Client: My target is an addiction module antidote protein of the HigA family, from Alphaproteobacteria. Its mostly helical site mixes aromatic and aliphatic side chains with charged ones, so the problem is covering greasy surface without stranding polar groups away from water.

The target sequence: MARSTAAVGPRDWLPNPTPADILLEDFLKPIGMSQTALAKAIGLPPRRINEIVRGKRAVSADIDLRLGRYWRLSDGFWLGLQNSYDLME

My starting minibinder, 92 residues long: SLREEILELVRGSLGALLREHDHPIYPVGIIVKGVPVIAHVKLENDELVDVSVRLINPQGLSEELQEEIREATIEAVEEVVEEYRRELAAAQ

This is the structural model for those sequences.
Amino acid sequence: MARSTAAVGPRDWLPNPTPADILLEDFLKPIGMSQTALAKAIGLPPRRINEIVRGKRAVSADIDLRLGRYWRLSDGFWLGLQNSYDLME
Amino acid sequence: SLREEILELVRGSLGALLREHDHPIYPVGIIVKGVPVIAHVKLENDELVDVSVRLINPQGLSEELQEEIREATIEAVEEVVEEYRRELAAAQ
Repeated sequence: MARSTAAVGPRDWLPNPTPADILLEDFLKPIGMSQTALAKAIGLPPRRINEIVRGKRAVSADIDLRLGRYWRLSDGFWLGLQNSYDLME
Repeated sequence: SLREEILELVRGSLGALLREHDHPIYPVGIIVKGVPVIAHVKLENDELVDVSVRLINPQGLSEELQEEIREATIEAVEEVVEEYRRELAAAQ
């Protein structure tokens, strides 16, 4: 009696998610939040969030702090994701 | 202890989120033994209905430690949700 886990992703067997992947797939999509709504909530231009999600801009220390304040994450959570991604590449 | 560390991390994150937001799913992000851990916590009518836990690139930890972290995170979520529910009941 397994829970429904029939998720099919394009990279299921090579799971080295970027911080961008995590922000979009694990934080925004589950709660139905748009990039524009997130930008407003943390005081940044929507373009900044879009660039991060598209992988065109890394998560800076300032962005890590703003996101962590909003979602009550451990300090350095997003920078830790960046390190995790880099070590696997 | 590792279980106590994880409980405090989840309490600091999920506990605050439950009091500050009203979401169908709560994304919880913590760092344990240098490994990012993400939980998705689903509530319906303030009751816990589902928890999923993902460790990000945990290959540097033994499989036994990975499982211990996963189990402890689920247990911590259950306890924090119960603390929240007791607070709601007391406020009635």

Consultant: Every structure and outcome here is a computed prediction, unconfirmed by experiment. The binder's first helix lies against target W71 and R72, while its strands cover target D26, F27, P30, F77 and L81. Each variant is made from the best design so far, the template, and compared with it.

Client: What does L17→V/I38→R do?

Consultant: Predicted affinity falls. In the binder's helix, L17 rests on target W71 and R72, whereas valine only grazes R72. On the second strand, arginine forms salt bridges with target D12 and D26 but gives up isoleucine's contacts with I22 and F77. Lost packing may outweigh the charge pairing, though neither mutation can be blamed alone.

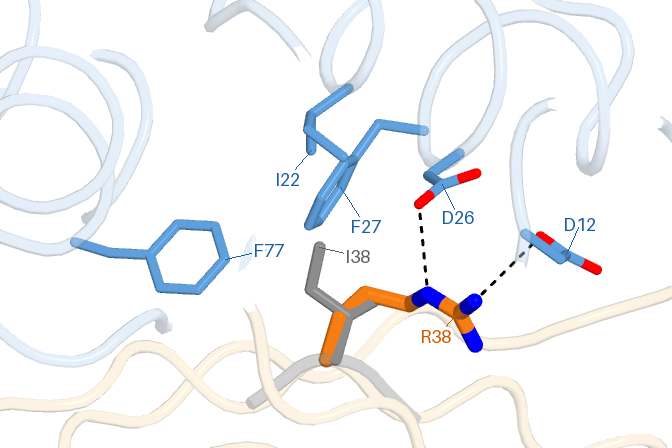
I38→R, with the old side chain gray, the new one orange, and target D12, I22, D26, F27 and F77 blue. Each close-up shows one of several predicted models, with close polar atoms joined by dashes; a bond that most other predictions lack is treated as absent in the text.

Client: And G12→R, in the first helix?

Consultant: It scores level with the template, which stays. Glycine hardly reaches target R72, and arginine does no more, suggesting that this position is peripheral.

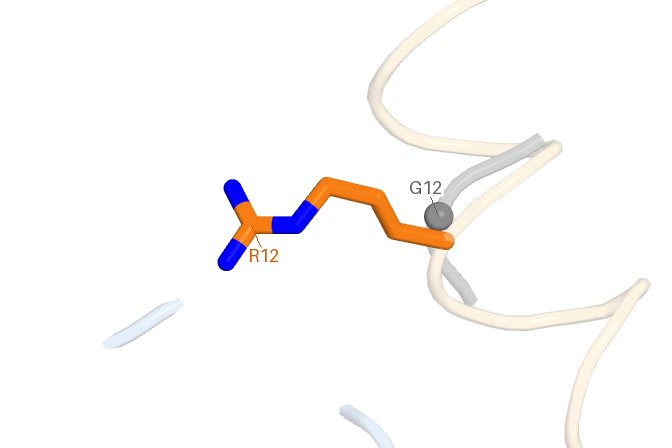
G12→R, with no target residue near enough to be drawn.

Client: How about P36→I/I56→E?

Consultant: Predicted affinity is about unchanged, so neither is kept. On the second strand, isoleucine adds target F77 and G80 to proline's contact with L81. On the third, glutamate trades target P17 for I22, while binder N57 loses its hydrogen bond to target N16. Gains and losses might cancel, but the pairing hides the separate effects.

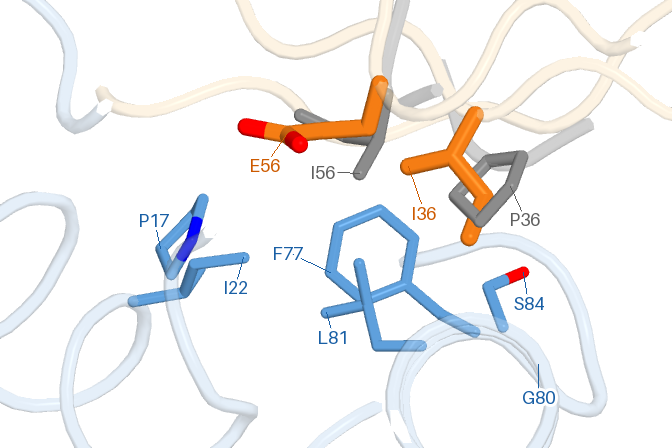
P36→I/I56→E among target P17, I22, F77, G80, L81 and S84.

Client: What about P36→F alone?

Consultant: The modelled interaction gets stronger, and this variant becomes the template. Where proline meets only target L81, phenylalanine spans F77, G80 and L81. Glycine has no side chain, so G80 plausibly leaves a hollow that suits a flat ring. The gain comes despite losses elsewhere, including the backbone hydrogen bond between binder G29 and target S74.

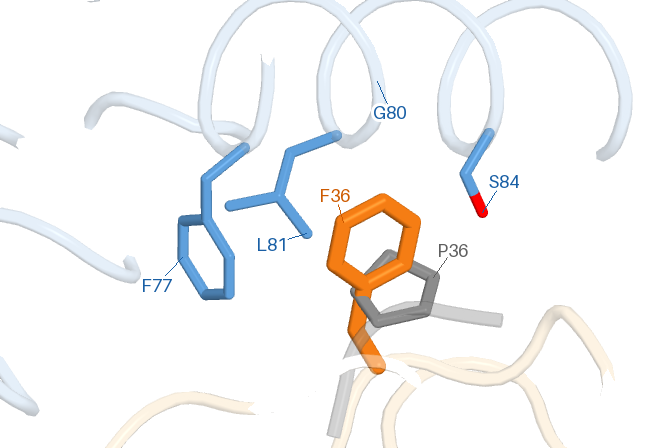
P36→F beside target F77, G80, L81 and S84.

Client: How does P27→I/F36→P compare?

Consultant: It scores below the template. On the first strand, binder P27 now touches target F27, I31 and W71, and isoleucine retains only F27. Proline at 36 gives up target F77 and G80. Undoing the previous gain could account for the drop, so isoleucine's own effect is uncertain.

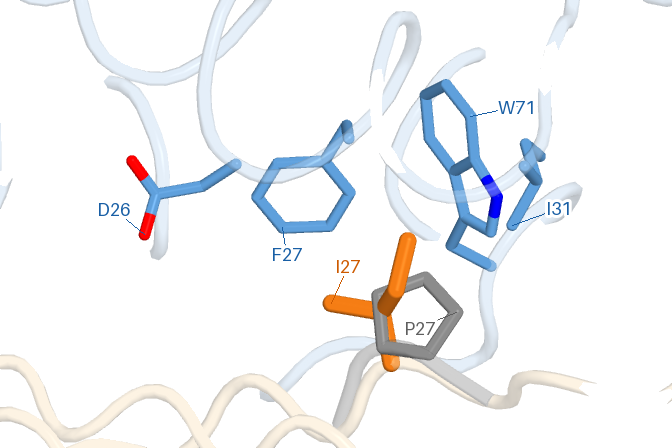
P27→I near target D26, F27, I31 and W71, with the old binder overlaid on the new pose.

Client: What happens with G29→E, on the first strand?

Consultant: It is expected to reduce affinity. Glycine only brushes target L73 and F77. Glutamate hydrogen-bonds to target S74 and lies against F77, but the binder shifts, and its own I31 leaves F77. I infer that making room for a side chain costs more than the new bonds return.

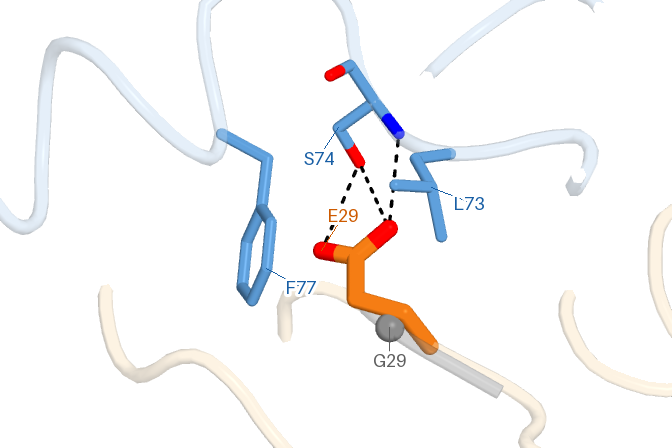
G29→E with target L73, S74 and F77.

Client: And R54→S, on the third strand?

Consultant: By the model, it is about as likely to bind, and the template keeps arginine. The salt bridge to target D26 disappears, and serine finds no lasting partner. Salt bridges often contribute little when water competes for both charges, which may apply here.

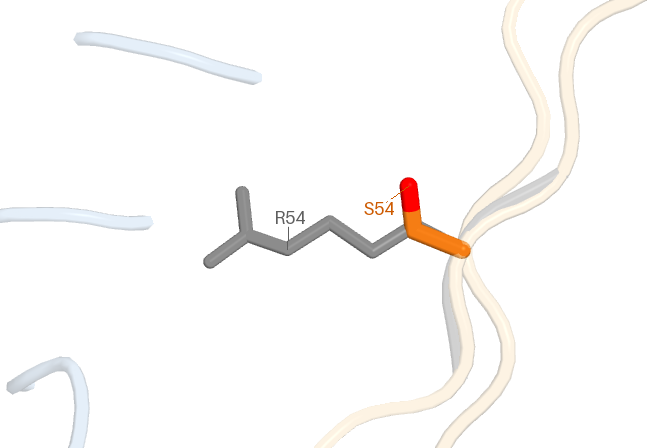
R54→S, with the old binder overlaid on the new pose and no target residue close enough to show.

Client: What does I38→A give?

Consultant: The modelled interaction gets weaker. Isoleucine contacts target I22 and D26, while alanine reaches only D26, and binder H23 also slips off target I31. Both replacements at 38 lose I22, which suggests that hydrophobic bulk is useful there.

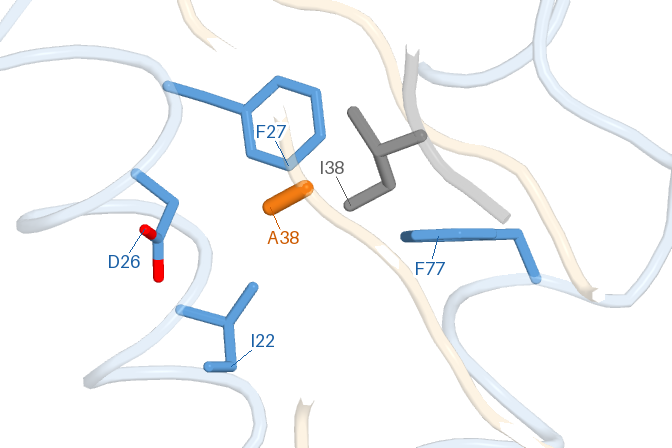
I38→A facing target I22, D26, F27 and F77.

Client: What about H21→R, in the loop after the first helix?

Consultant: Predicted affinity rises, and R21 joins F36 in the template. Histidine and arginine both lie against target Y70 and hydrogen-bond to its backbone, so the contacts do not explain the gain. The longer, more flexible arginine might make the same interactions with better geometry.

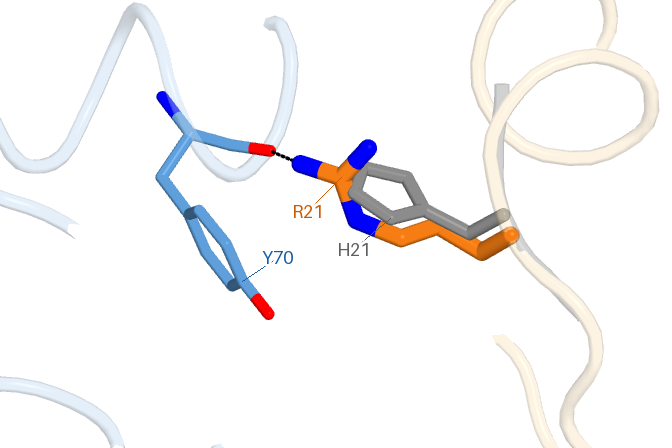
H21→R next to target Y70.

Client: How does G12→S/L17→R fare?

Consultant: This variant is less likely to bind, by the model. Serine, like glycine, scarcely meets target R72. Arginine at 17 loses leucine's contact with target W71 and bonds to the backbone of Y70, while binder R21 loses its hold on Y70. The arginines may compete for one partner, although the two mutations are not separated here.

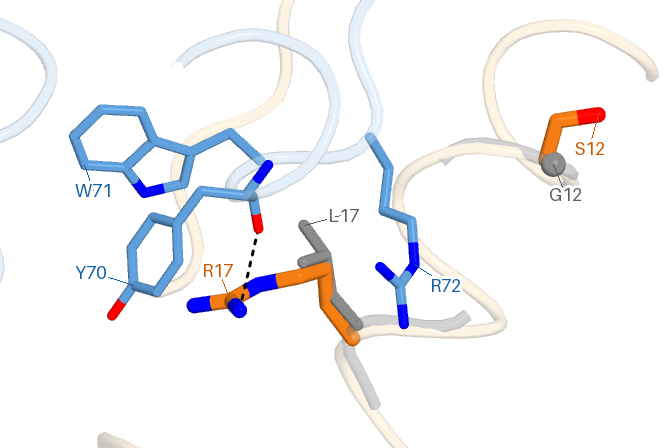
G12→S/L17→R with target Y70, W71 and R72.

Client: And N57→M, in the loop after the third strand?

Consultant: The modelled interaction holds about steady, so asparagine stays. Its hydrogen bonds to target N16 and S84 give way to methionine packing against N16, S84 and Y85. Polar and nonpolar contacts appear to trade evenly here.

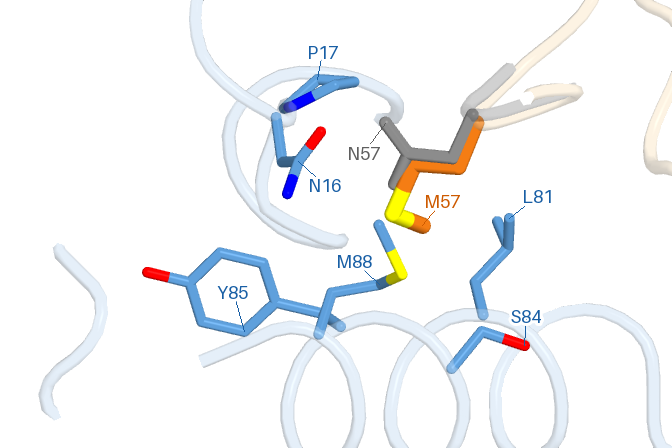
N57→M near target N16, S84, Y85 and M88, with the old binder overlaid on the new pose.

Client: What about I31→N on the binder's first strand?

Consultant: It scores about the same and is not carried forward. Isoleucine leans on target F77, whereas asparagine makes no consistent contact. That packing seems dispensable, perhaps because binder F36 also covers F77.

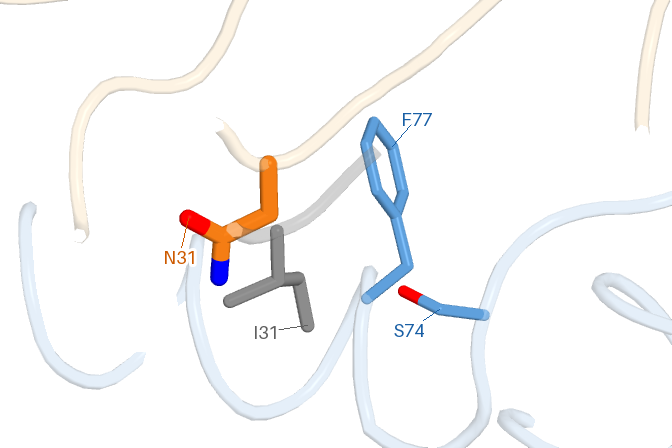
Binder I31→N beside target S74 and F77.

Client: What does G29→F do?

Consultant: Predicted affinity falls sharply. Glycine sits just within reach of target L73 and F77, but with phenylalanine the model cannot place the binder reliably, so there are no new contacts to interpret. Together with the glutamate result, this suggests too little room for a large side chain.

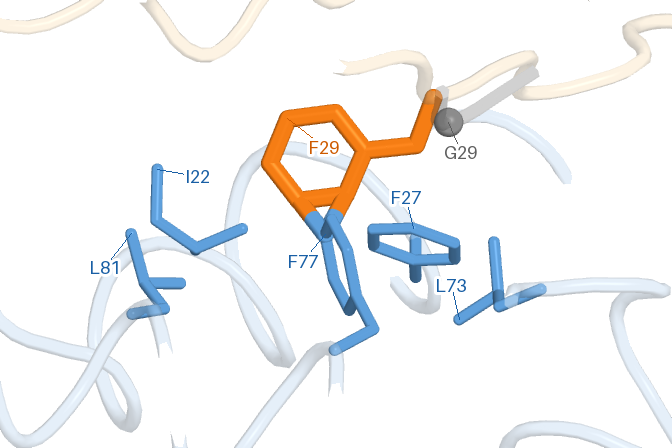
G29→F with target I22, F27, L73, F77 and L81.

Client: And L17→F?

Consultant: That mutation is expected to reduce affinity. Phenylalanine keeps target W71 but loses R72. Of the residues tried at 17, only leucine nestles against both, so shape probably matters beyond hydrophobicity alone.

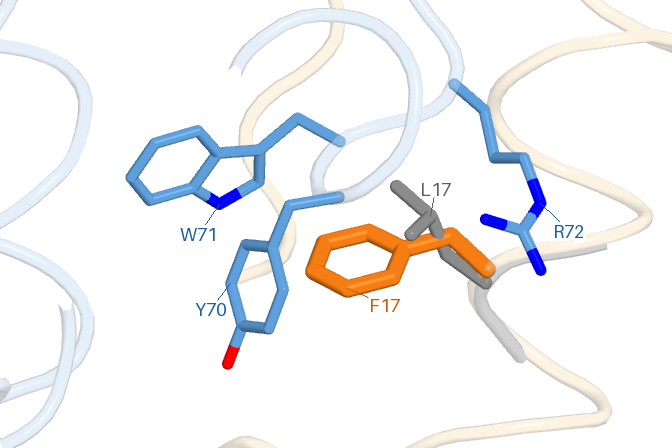
L17→F alongside target Y70, W71 and R72.

Client: How does P27→R turn out?

Consultant: It scores far below the template. Proline sits against target F27 and I31. Arginine keeps F27, leaves I31, reaches P30 and bonds to the backbone of D26. The binder moves, and its H40 loses both that same backbone partner and P30. A long, charged side chain seems to fit this hydrophobic spot poorly and displace its neighbour.

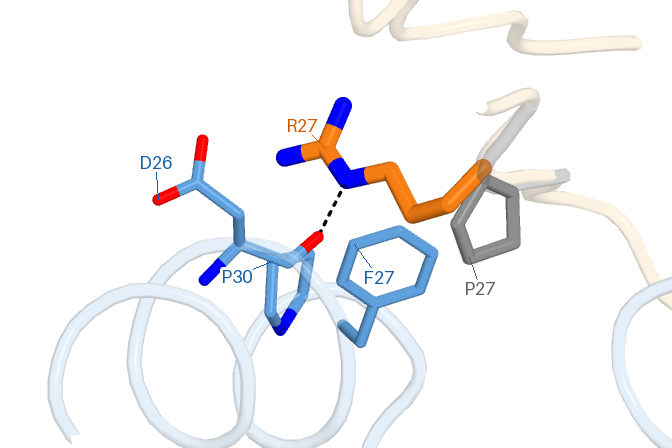
P27→R near target D26, F27 and P30, with the old binder overlaid on the new pose.

Client: What about R21→V?

Consultant: The modelled interaction weakens. Arginine's packing and backbone hydrogen bond with target Y70 both vanish. Valine is short and has no side-chain donor, so it presumably cannot do what histidine and arginine both manage.

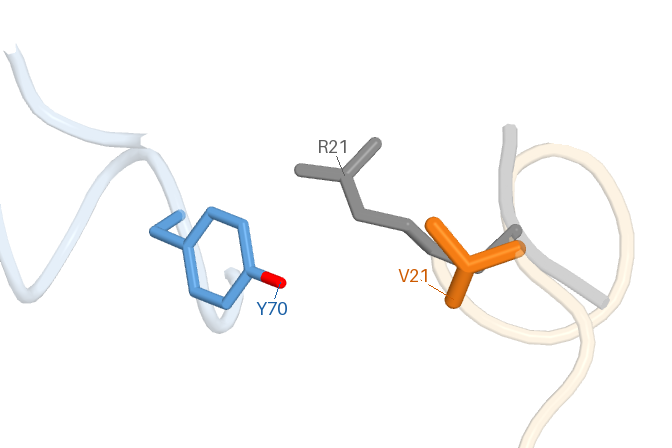
R21→V beside target Y70.

Client: And P27→V/E47→K?

Consultant: The pair is expected to enhance affinity, and both enter the template. Valine keeps target F27 and exchanges proline's contact with target I31 for W71. Nearby, binder I25 settles on target P30 and I31, and binder H23 gains a hydrogen bond to the latter's backbone. Position 47, on the third strand, has no stable target contact with either residue. Valine is therefore the likelier contributor, but no variant isolates it.

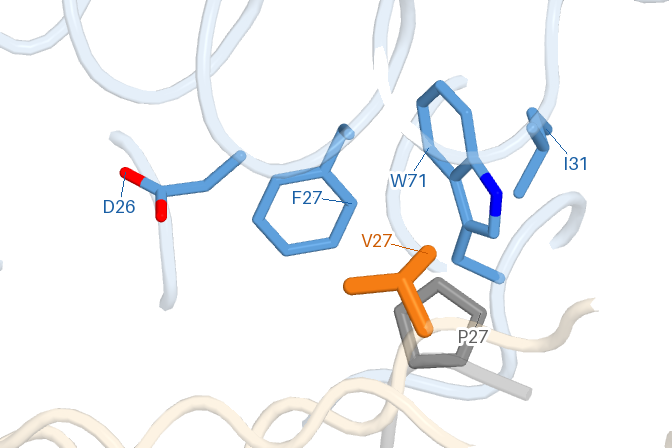
P27→V among target D26, F27, I31 and W71.

Client: What does F36→P do on this template?

Consultant: Predicted affinity falls, so phenylalanine stays. Proline touches target F77 and L81 but misses G80, supporting the idea that the ring usefully fills the space over that glycine.

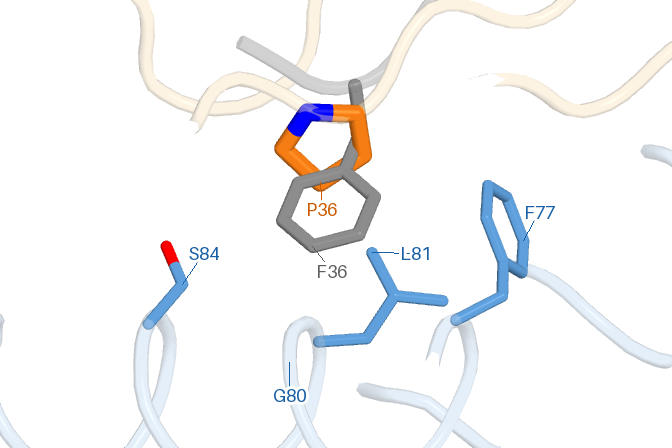
F36→P with target F77, G80, L81 and S84.

Client: Which design comes out best overall?

Consultant: The one carrying H21→R/P27→V/P36→F/E47→K. It scores far above the starting design, and its interface is predicted with confidence.

Its sequence: SLREEILELVRGSLGALLRERDHPIYVVGIIVKGVFVIAHVKLENDKLVDVSVRLINPQGLSEELQEEIREATIEAVEEVVEEYRRELAAAQ

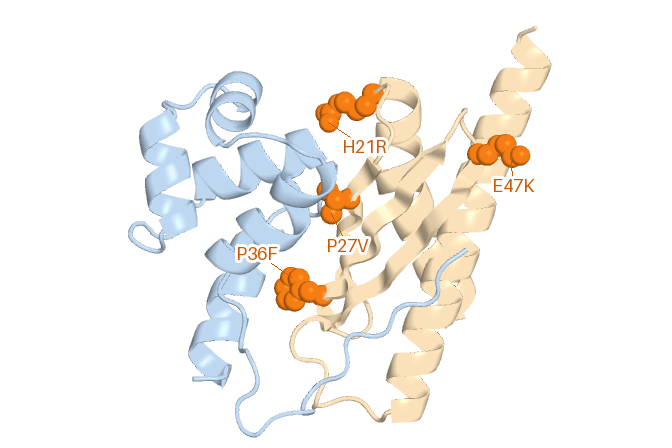
The whole final complex, with the target pale blue, the binder pale orange, and side chains that differ from the start as orange spheres.

Client: So what does this target want from a binder?

Consultant: The predictions favor hydrophobic side chains sized to their patches: phenylalanine at binder position 36 over target F77, G80 and L81, leucine at 17 against target W71 and R72, and isoleucine at 38 near target D26 and F27. At 27 they favor something compact and nonpolar facing target F27 and W71, though valine is supported only alongside K47. At 21 they favor a hydrogen-bond donor that reaches the backbone of target Y70, with arginine the best of those tried.

Binder E20 pairs with target R72, and binder S13, H23 and H40 bond to the target's backbone, but no variant changes them. Binder positions 12, 31, 54 and 57 tolerate the single mutations tried.

The predictions argue against replacing glycine at 29 with a large residue, putting arginine at 27, or trimming the side chains at 21, 36 and 38. Arginine at 17 or 38 is also suspect, though each appears only with a second mutation. In these models, a new hydrogen bond or salt bridge tends not to pay when it disrupts existing packing or shifts the binder.